Nanobody mutations against a Family 53 starch-binding module

The target was a starch/carbohydrate-binding module (Family 53) from Eubacteriales.

Target sequence: MNGGKYAQYGVYCNPEVVEKGKVVNLTYEGILAQHGADRVFACIGYGPNTRWTDVSFIEMRKVGPQKFESQFAVTSKGNLNVAFKDSAGHWDNNNGQNYVFASK

Starting nanobody, numbered sequentially along the chain: EVQLLESGGGLVQPGGSLRLSCAASGRGFSLLLMAWFRQAPGKERELVSEILVDGQILYADSVKGRFTISRDNSKNTLYLQMNSLKPEDTAVYYCNAVVIRGSRNYEYWGQGTLVTVSS

A model of the two together, with the target as the first chain:
């Protein structure tokens, strides 16, 4: 279960290729979780990483000491773009590039 | 480029109120959130409150029930209504915006406005 585009950052999306109308399972065990965040939000948006559409924030469910999960339906066409934040204003945004998952 | 300009700080007695404003300008970006941070002397900058682009609002526990964040989209202005002010609220308050621009996630900050709560 250590495979995936961003496994070295503790970010997993299952399935890794997303499709409008389908549910994805997003897992986070990256740097915010490793540093003790009690709440983690996934900021998601769709389309080109240069211009996100339908941006929303999903509070992730803490499922372990350093692990968070969320399930959600993909609501728009285009790539799924993701960044993470905690409740104190810290971000894990892949050094500004964000986490991008291709779409069908 | 995003530019943020805070105003509304000042000297106020304990129990008093102030309203901070942050005028935002710029284009060519997708907004993710706007927020207020504060930094007291000798302390690290801390999040006070934020409005997420989907309308969710978060408050630090220390200000919950006393501070109210709001945004006027027609004026492109973020507000912080601060009631029941305490000496420990003394700090420089900073407006913050987080955006997507050119395939990158950026933070922009205003210059800060000083709030002093003292007799």
């Amino acid at each position: 279960m250590n495979g995936g585009k961003y496994a070295q950052y503790g970010v997993y999306c299952n399935p890794e290729v997303v499709e409008k109308g389908k549910v994805v399972n997003l897992t986070y065990e990256g740097i915010l979780a490793q540093h003790g965040a009690d709440r983690v939000f996934a900021c998601i948006g769709y389309g080109p990483n240069t211009r996100w559409t339908d941006v929303s924030f999903i509070e992730m469910r803490k499922v372990g000491p350093q692990k968070f999960e969320s399930q959600f339906a993909v609501t728009s066409k285009g790539n799924l773009n993701v960044a993470f934040k905690d409740s104190a204003g810290h971000w894990d945004n892949n050094n500004g590039q964000n986490y991008v998952f291709a779409s069908k | 480029e995003v530019q943020l300009l805070e105003s509304g700080g000042g000297l106020v007695q304990p129990g008093g109120s102030l309203r901070l404003s942050c005028a935002a300008s710029g284009r060519g970006f997708s907004l993710l959130l706007m927020a207020w941070f504060r930094q007291a002397p000798g302390k690290e900058r801390e999040l006070v409150s934020e409005i997420l682009v989907d309308g969710q609002i978060l408050y630090a526990d220390s200000v919950k029930g006393r501070f109210t964040i709001s945004r006027d989209n027609s004026k492109n202005t973020l507000y912080l209504q601060m009631n029941s002010l305490k000496p420990e609220d003394t700090a420089v308050y900073y407006c913050n915006a987080v955006v997507i621009r050119g395939s990158r996630n950026y933070e922009y900050w205003g210059q800060g406005t000083l709030v002093t709560v003292s007799s």

All structures and binding effects described here were predicted by computation, and none was measured.

Step 1. I100R changed a CDR3 isoleucine that packed against the target's Trp52. Predicted binding was much weaker, and the variant had no reliable placement on the target. A compact hydrophobic side chain probably suited the tryptophan ring better than a long, charged one.

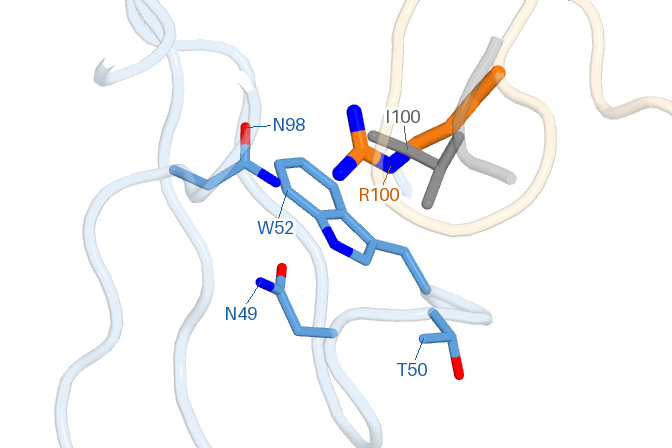
I100R near target Asn49, Thr50, Trp52 and Asn98, with the old side chain in gray, the new one in orange and target residues in blue. Here and below, any dashes link polar atoms that lie close in one sampled model; a bond that most other predictions lack is treated as absent in the text.

Step 2. L32I+V53G+I100T altered a residue in each CDR. On the target, Leu32 had touched Cys43, Trp52 and Val55, Val53 had touched Val55, and Ile100 had touched Trp52. The combination was computed to be highly unfavorable and gave no dependable complex. Reshaping or shrinking several hydrophobic side chains around one patch may have loosened it, but no single mutation could be blamed.

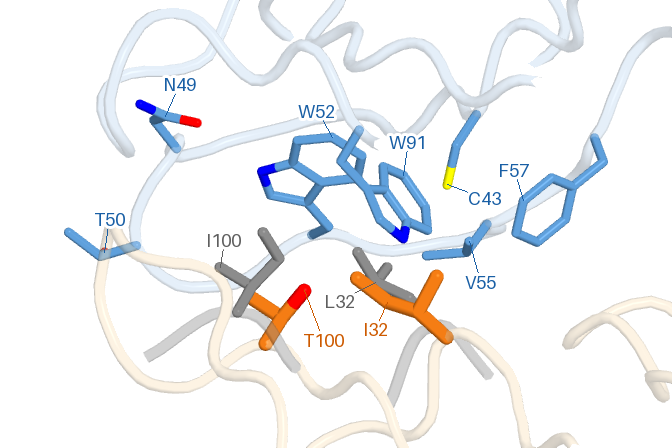
L32I and I100T with target Cys43, Trp52, Val55 and neighboring residues.

Step 3. L32W replaced only the CDR1 leucine lying against target Cys43, Trp52 and Val55. Computed binding went down sharply. The binding mode became uncertain, perhaps because a rigid indole was too large for the space the leucine had filled.

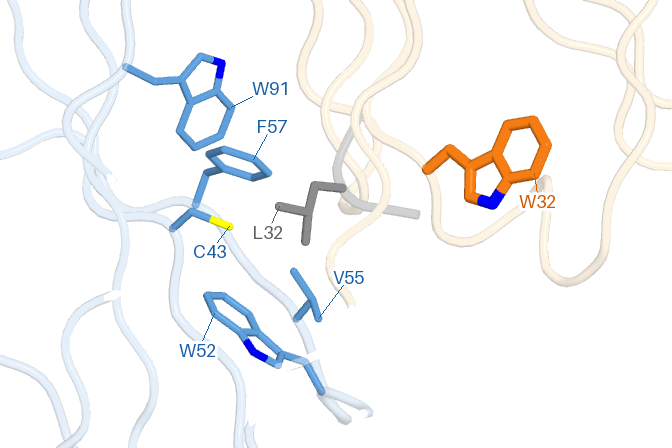
L32W laid onto the parent's pose, with target Cys43, Trp52, Val55, Phe57 and Trp91.

Step 4. S30I changed a CDR1 serine that only grazed the target's Arg51 and Trp52. The predicted effect was strongly negative, with no convincing placement of the nanobody. The serine's faint contacts did not explain so large a loss.

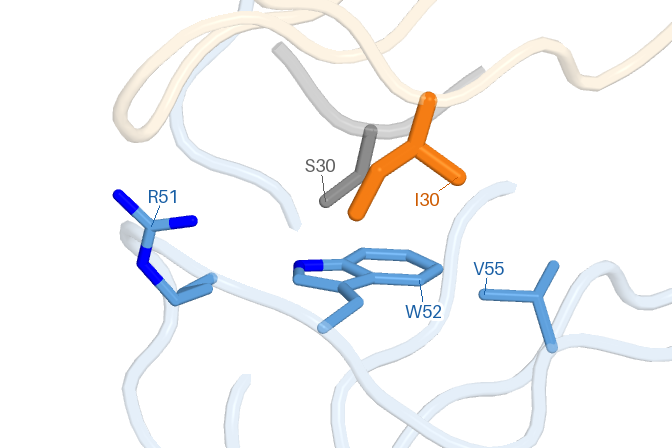
S30I beside target Arg51, Trp52 and Val55.

Step 5. S103G removed the side chain of a CDR3 serine in light contact with target Asn49, Thr50, Gly96 and Gln97. Predicted binding was essentially unchanged, and the starting design remained the parent sequence. Glycine brushed the same residues and also Asn98, suggesting that the serine hydroxyl had contributed little here.

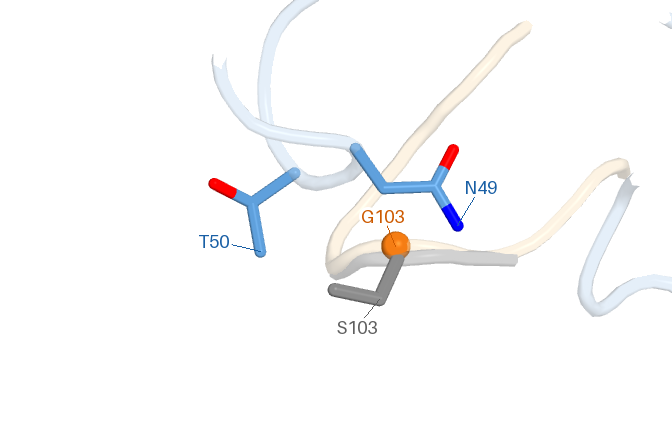
S103G next to target Asn49 and Thr50.

Step 6. E107Q neutralized a CDR3 glutamate that lightly touched the target's Gly89 and Trp91. Computed binding went up, and this variant became the parent sequence. Gln107 kept only a faint contact with Trp91. A neutral amide may have been easier to accommodate than a carboxylate beside that ring, although no new interaction accounted for the gain.

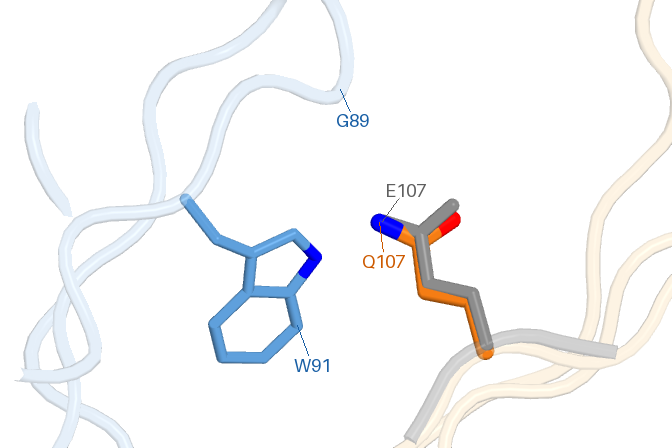
E107Q with target Gly89 and Trp91.

Step 7. D54L replaced a CDR2 aspartate that packed on target Ser56 and hydrogen-bonded to the backbone of target Phe57. The mutation was predicted to be very damaging, and no well-defined complex emerged. Leucine is similar in size but has no polar atoms in its side chain, so the loss of that hydrogen bond was a likely cause.

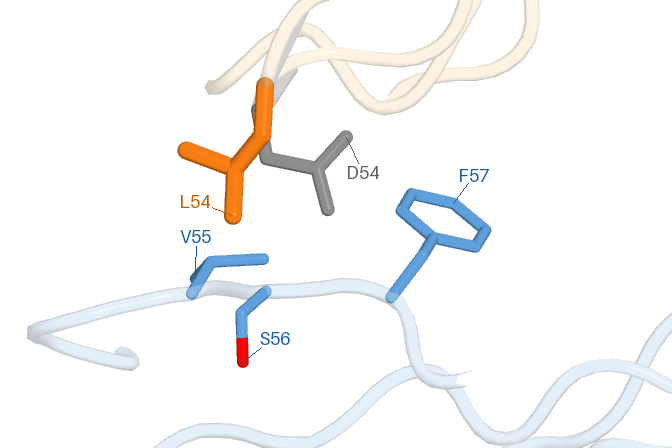
D54L alongside target Val55, Ser56 and Phe57.

Step 8. D54M put a longer, flexible side chain in place of the same aspartate, the partner of target Ser56 and the Phe57 backbone. Again, predicted binding was far weaker and the placement unreliable. Flexibility apparently could not substitute for a good hydrogen-bond acceptor at this target strand.

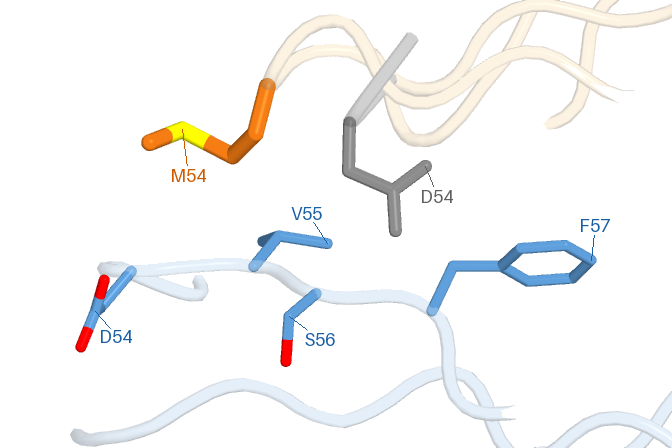
D54M near the target's own Asp54, Val55, Ser56 and Phe57.

Step 9. L33F+D54P+S103G touched all three CDRs. Leu33 had packed on target Lys85 and Trp91, Asp54 had engaged target Ser56 and Phe57, and the backbone of Ser103 had hydrogen-bonded to target Asn49. Together they were computed to be strongly unfavorable, leaving no trustworthy pose. Losing Asp54 may have been enough, given steps 7 and 8, though the bulk of phenylalanine could have contributed.

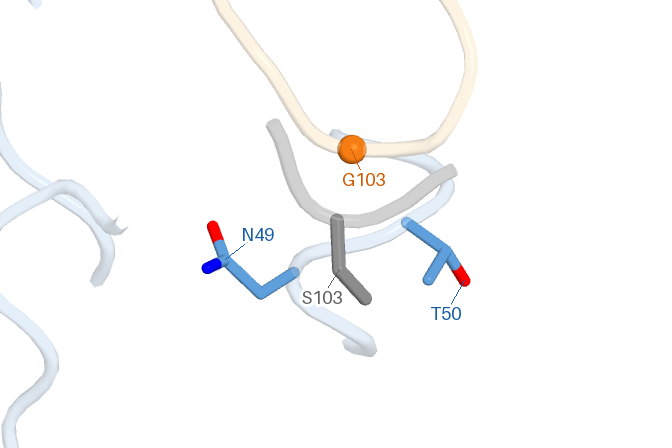
S103G, one of this step's mutations, with target Asn49 and Thr50.

Step 10. L33I swapped the CDR1 leucine resting on target Lys85 and Trp91 for its isomer. Computed binding fell steeply, and the nanobody had no settled position. Since size and hydrophobicity were preserved, shape probably mattered: isoleucine branches closer to the backbone and may not have fitted against the lysine chain and tryptophan ring.

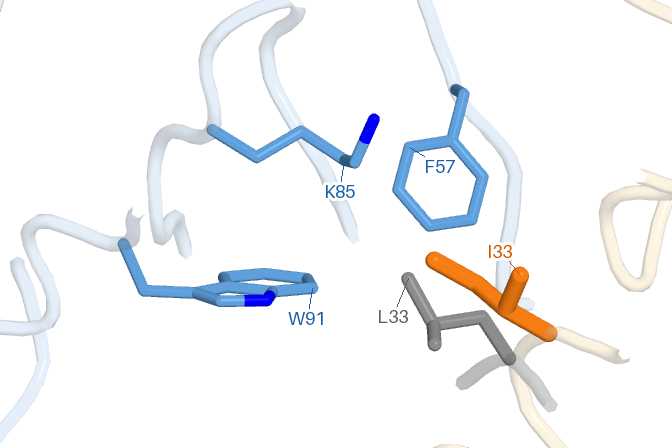
L33I with target Phe57, Lys85 and Trp91.

Step 11. L32V shortened the CDR1 leucine, which in this parent sequence touched target Cys43, Val55 and Trp91. The predicted effect was negative. Val32 kept Cys43 and Trp91 but met Phe57 instead of Val55. In CDR3, Arg104 lost its hydrogen bond to the target's Asn95 backbone, and Asn105 lost its bond to target Asn93. The shorter side chain may have let the nanobody shift.

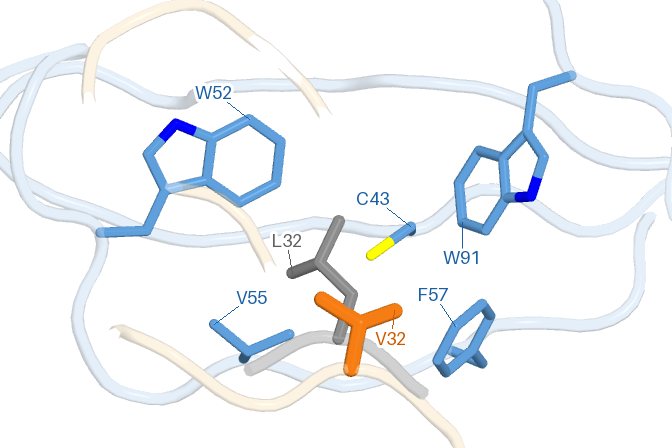
L32V among target Cys43, Trp52, Val55, Phe57 and Trp91.

Step 12. L52F introduced an aromatic ring in CDR2, where leucine had packed on the target's Phe57. Predicted binding was much stronger, and the mutation joined E107Q in the parent sequence. Phe52 retained Phe57 and also reached target Phe41 and Lys85. The larger, flat side chain probably filled space that leucine had left open across these strands, pairing with the aromatic rings and the lysine's hydrocarbon chain.

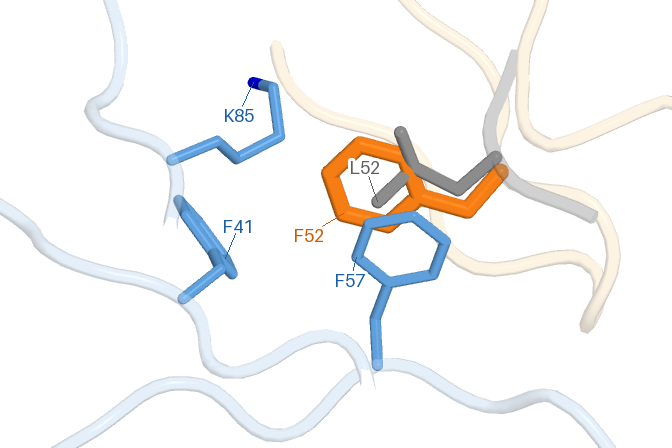
L52F with target Phe41, Phe57 and Lys85.

Step 13. S103L replaced the CDR3 serine, which now packed on target Asn49 and hydrogen-bonded to the Gly96 backbone and, through its own backbone, to Asn98. The change was predicted to be severely damaging. Leu103 packed on target Asn49 and Thr50 without those bonds, and neighboring Arg104 lost its hold on target Asn95 and Gly96. As glycine had been tolerated, the likely problem was bulk pushing CDR3 away from these polar loops.

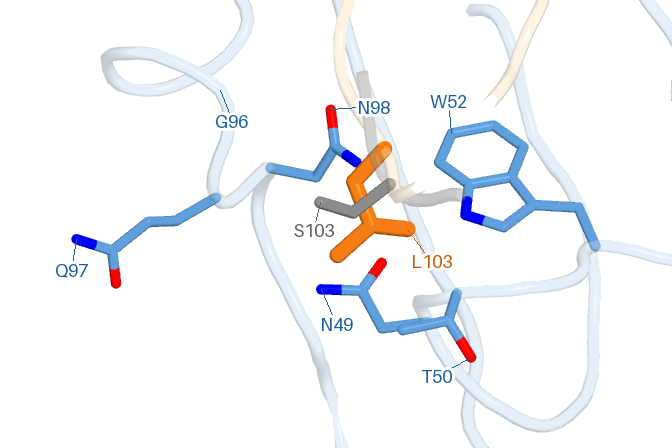
S103L with target Asn49, Thr50, Trp52, Gly96, Gln97 and Asn98.

Step 14. D54N exchanged the CDR2 aspartate, still against target Ser56 and bonded to the Phe57 backbone, for its neutral amide. Computed binding dropped a long way. Asn54 bonded to the target's Val55 backbone instead. Leu32 gained packing on target Cys43, Trp52 and Val55, but Phe52 lost target Phe41 and Lys85, and Ser103 lost its packing on target Asn49. Polarity alone seemed insufficient, and the carboxylate may have been needed to hold CDR2 in register.

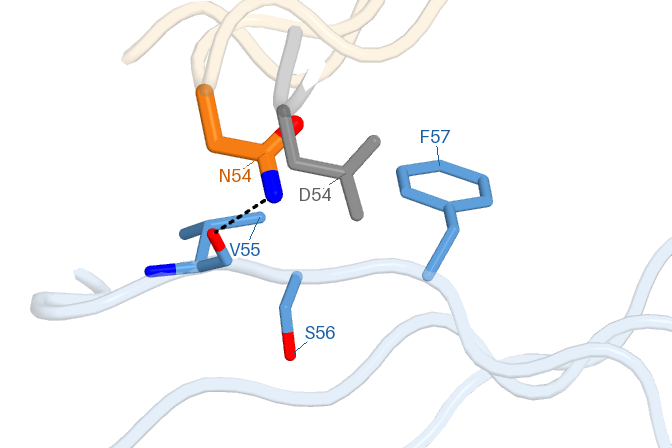
D54N beside target Val55, Ser56 and Phe57.

Step 15. D54I placed a branched hydrophobic residue at the same contact with target Ser56 and Phe57. It was computed to be very unfavorable, and the pose could not be established. Like the other replacements here, it lacked the carboxylate that appeared to anchor CDR2.

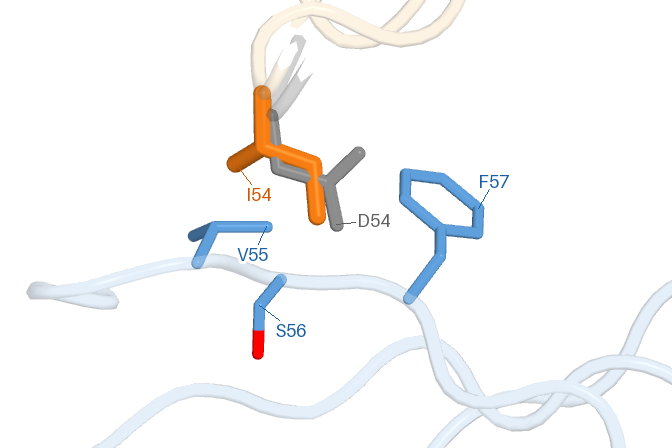
D54I laid onto the parent's pose, with target Val55, Ser56 and Phe57.

Step 16. S30I+V98A+S103G combined a CDR1 mutation with two in CDR3. Ser30 had no consistent target contact, Val98 packed on target Trp91, and Ser103 engaged target Asn49, Gly96 and Asn98. The set was predicted to be advantageous, and all three entered the parent sequence. Ile30 grazed target Trp52 and Val55, Ala98 still packed on Trp91, and Gly103 lightly touched the nearby target loops. Leu32 gained packing on target Cys43, Trp52 and Val55. Smaller CDR3 residues may have let CDR1 settle closer, but no mutation could be credited individually. S30I alone had been very damaging in step 4, so its effect seemed to depend on the surrounding sequence.

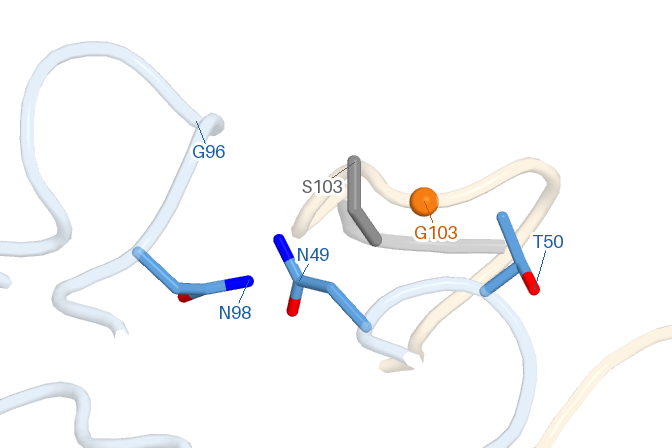
S103G, one of this step's mutations, with target Asn49, Thr50, Gly96 and Asn98.

Step 17. F52R+A98V+N105Q changed CDR2 and CDR3 together. Phe52 had packed on target Phe41, Phe57 and Lys85, and Ala98 on target Trp91. Asn105 had packed on target Asn93 and Gly96, with a backbone-to-backbone hydrogen bond to Gly96 and another bond to Asn98. The predicted effect was heavily negative, with no credible complex. Arginine would have replaced aromatic packing with a positive charge beside Lys85, and glutamine may have been too long for the asparagine's site, but their effects were not separated.

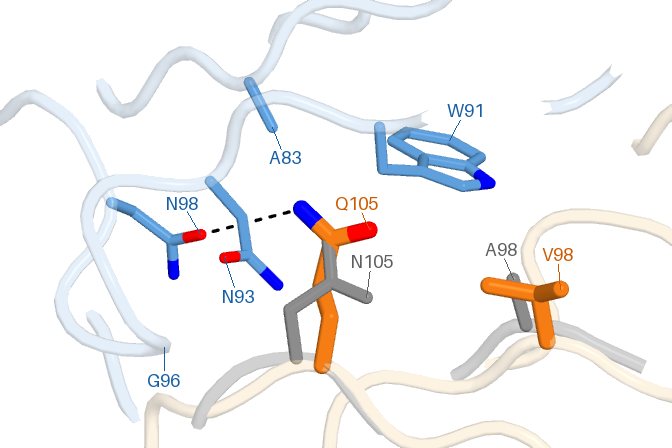
N105Q and A98V with target Ala83, Trp91, Asn93, Gly96 and Asn98.

Step 18. L32M put an unbranched side chain where the CDR1 leucine touched target Cys43, Trp52 and Val55. Predicted binding was weaker. Met32 kept Cys43 and Trp52 but traded Val55 for Trp91. Valine had also lost the Val55 contact, suggesting that leucine's length and forked tip fitted this patch best.

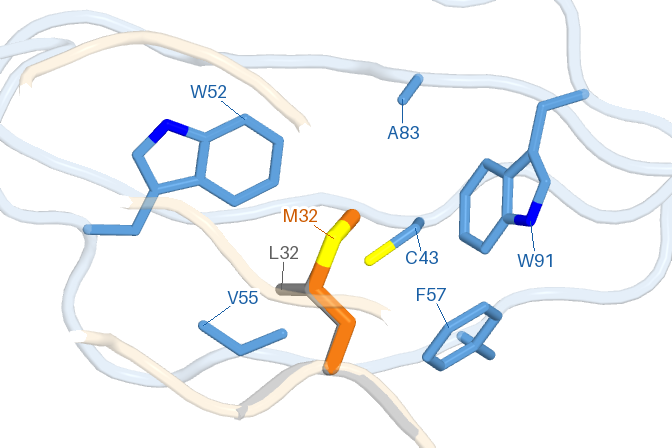
L32M among target Cys43, Trp52, Val55, Phe57, Ala83 and Trp91.

Step 19. I100R, now in the current parent sequence, replaced the CDR3 isoleucine on target Trp52. Computed binding went down substantially, as in step 1. Arg100 still packed on Trp52 and hydrogen-bonded to the target's Asn49 backbone. However, Leu32 left target Cys43, Trp52 and Val55 for Phe57, while Val53 gained target Phe57 and framework Phe37 gained target Ala88. The long arginine probably displaced the nanobody, at a cost its new bond did not repay.

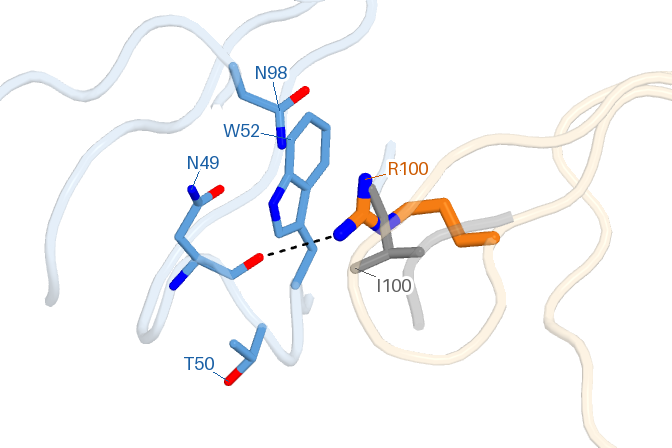
I100R with target Asn49, Thr50, Trp52 and Asn98.

The best design was the parent sequence from step 16, carrying S30I+L52F+V98A+S103G+E107Q. Its interface was modelled with confidence, and its predicted binding was much stronger than that of the starting nanobody.

Final sequence: EVQLLESGGGLVQPGGSLRLSCAASGRGFILLLMAWFRQAPGKERELVSEIFVDGQILYADSVKGRFTISRDNSKNTLYLQMNSLKPEDTAVYYCNAAVIRGGRNYQYWGQGTLVTVSS

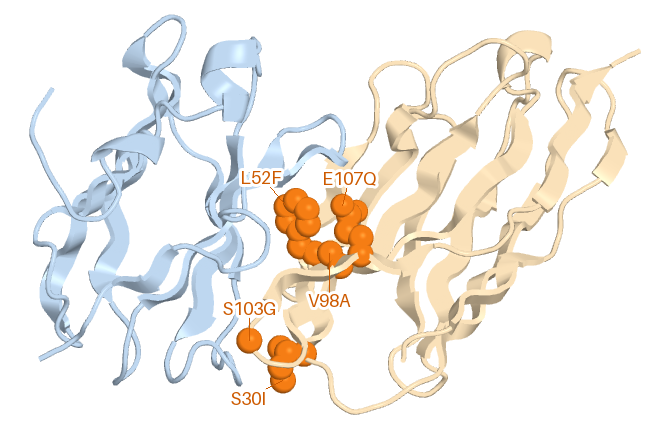
The whole final complex, with the target in pale blue, the nanobody in pale orange and side chains that differ from the start as orange spheres.

Overall, the predictions favored closely fitted hydrophobic side chains on the target's aromatic surface. In the binder, that meant leucine at 32 against target Cys43, Trp52 and Val55, leucine at 33 against Phe57, Lys85 and Trp91, phenylalanine at 52 against Phe41, Phe57 and Lys85, and isoleucine at 100 against Trp52. Binder Val53, Leu58, Ala98 and framework Phe37 and Leu47 completed the packing.

Polar anchors accompanied these contacts. Binder Asp54 bonded to the target's Phe57 backbone, and no tested substitute was tolerated. Binder Gln56 bonded to the same backbone, Glu50 formed a salt bridge with target Lys85, and Arg104 and Asn105 held the target loop from Asn93 to Asn98, though these four were never mutated alone. The predictions also preferred a small residue at binder position 103 and neutral glutamine at 107. They argued against reshaping the leucines at 32 and 33, removing the carboxylate at 54, placing arginine at 100 or adding bulk at 103.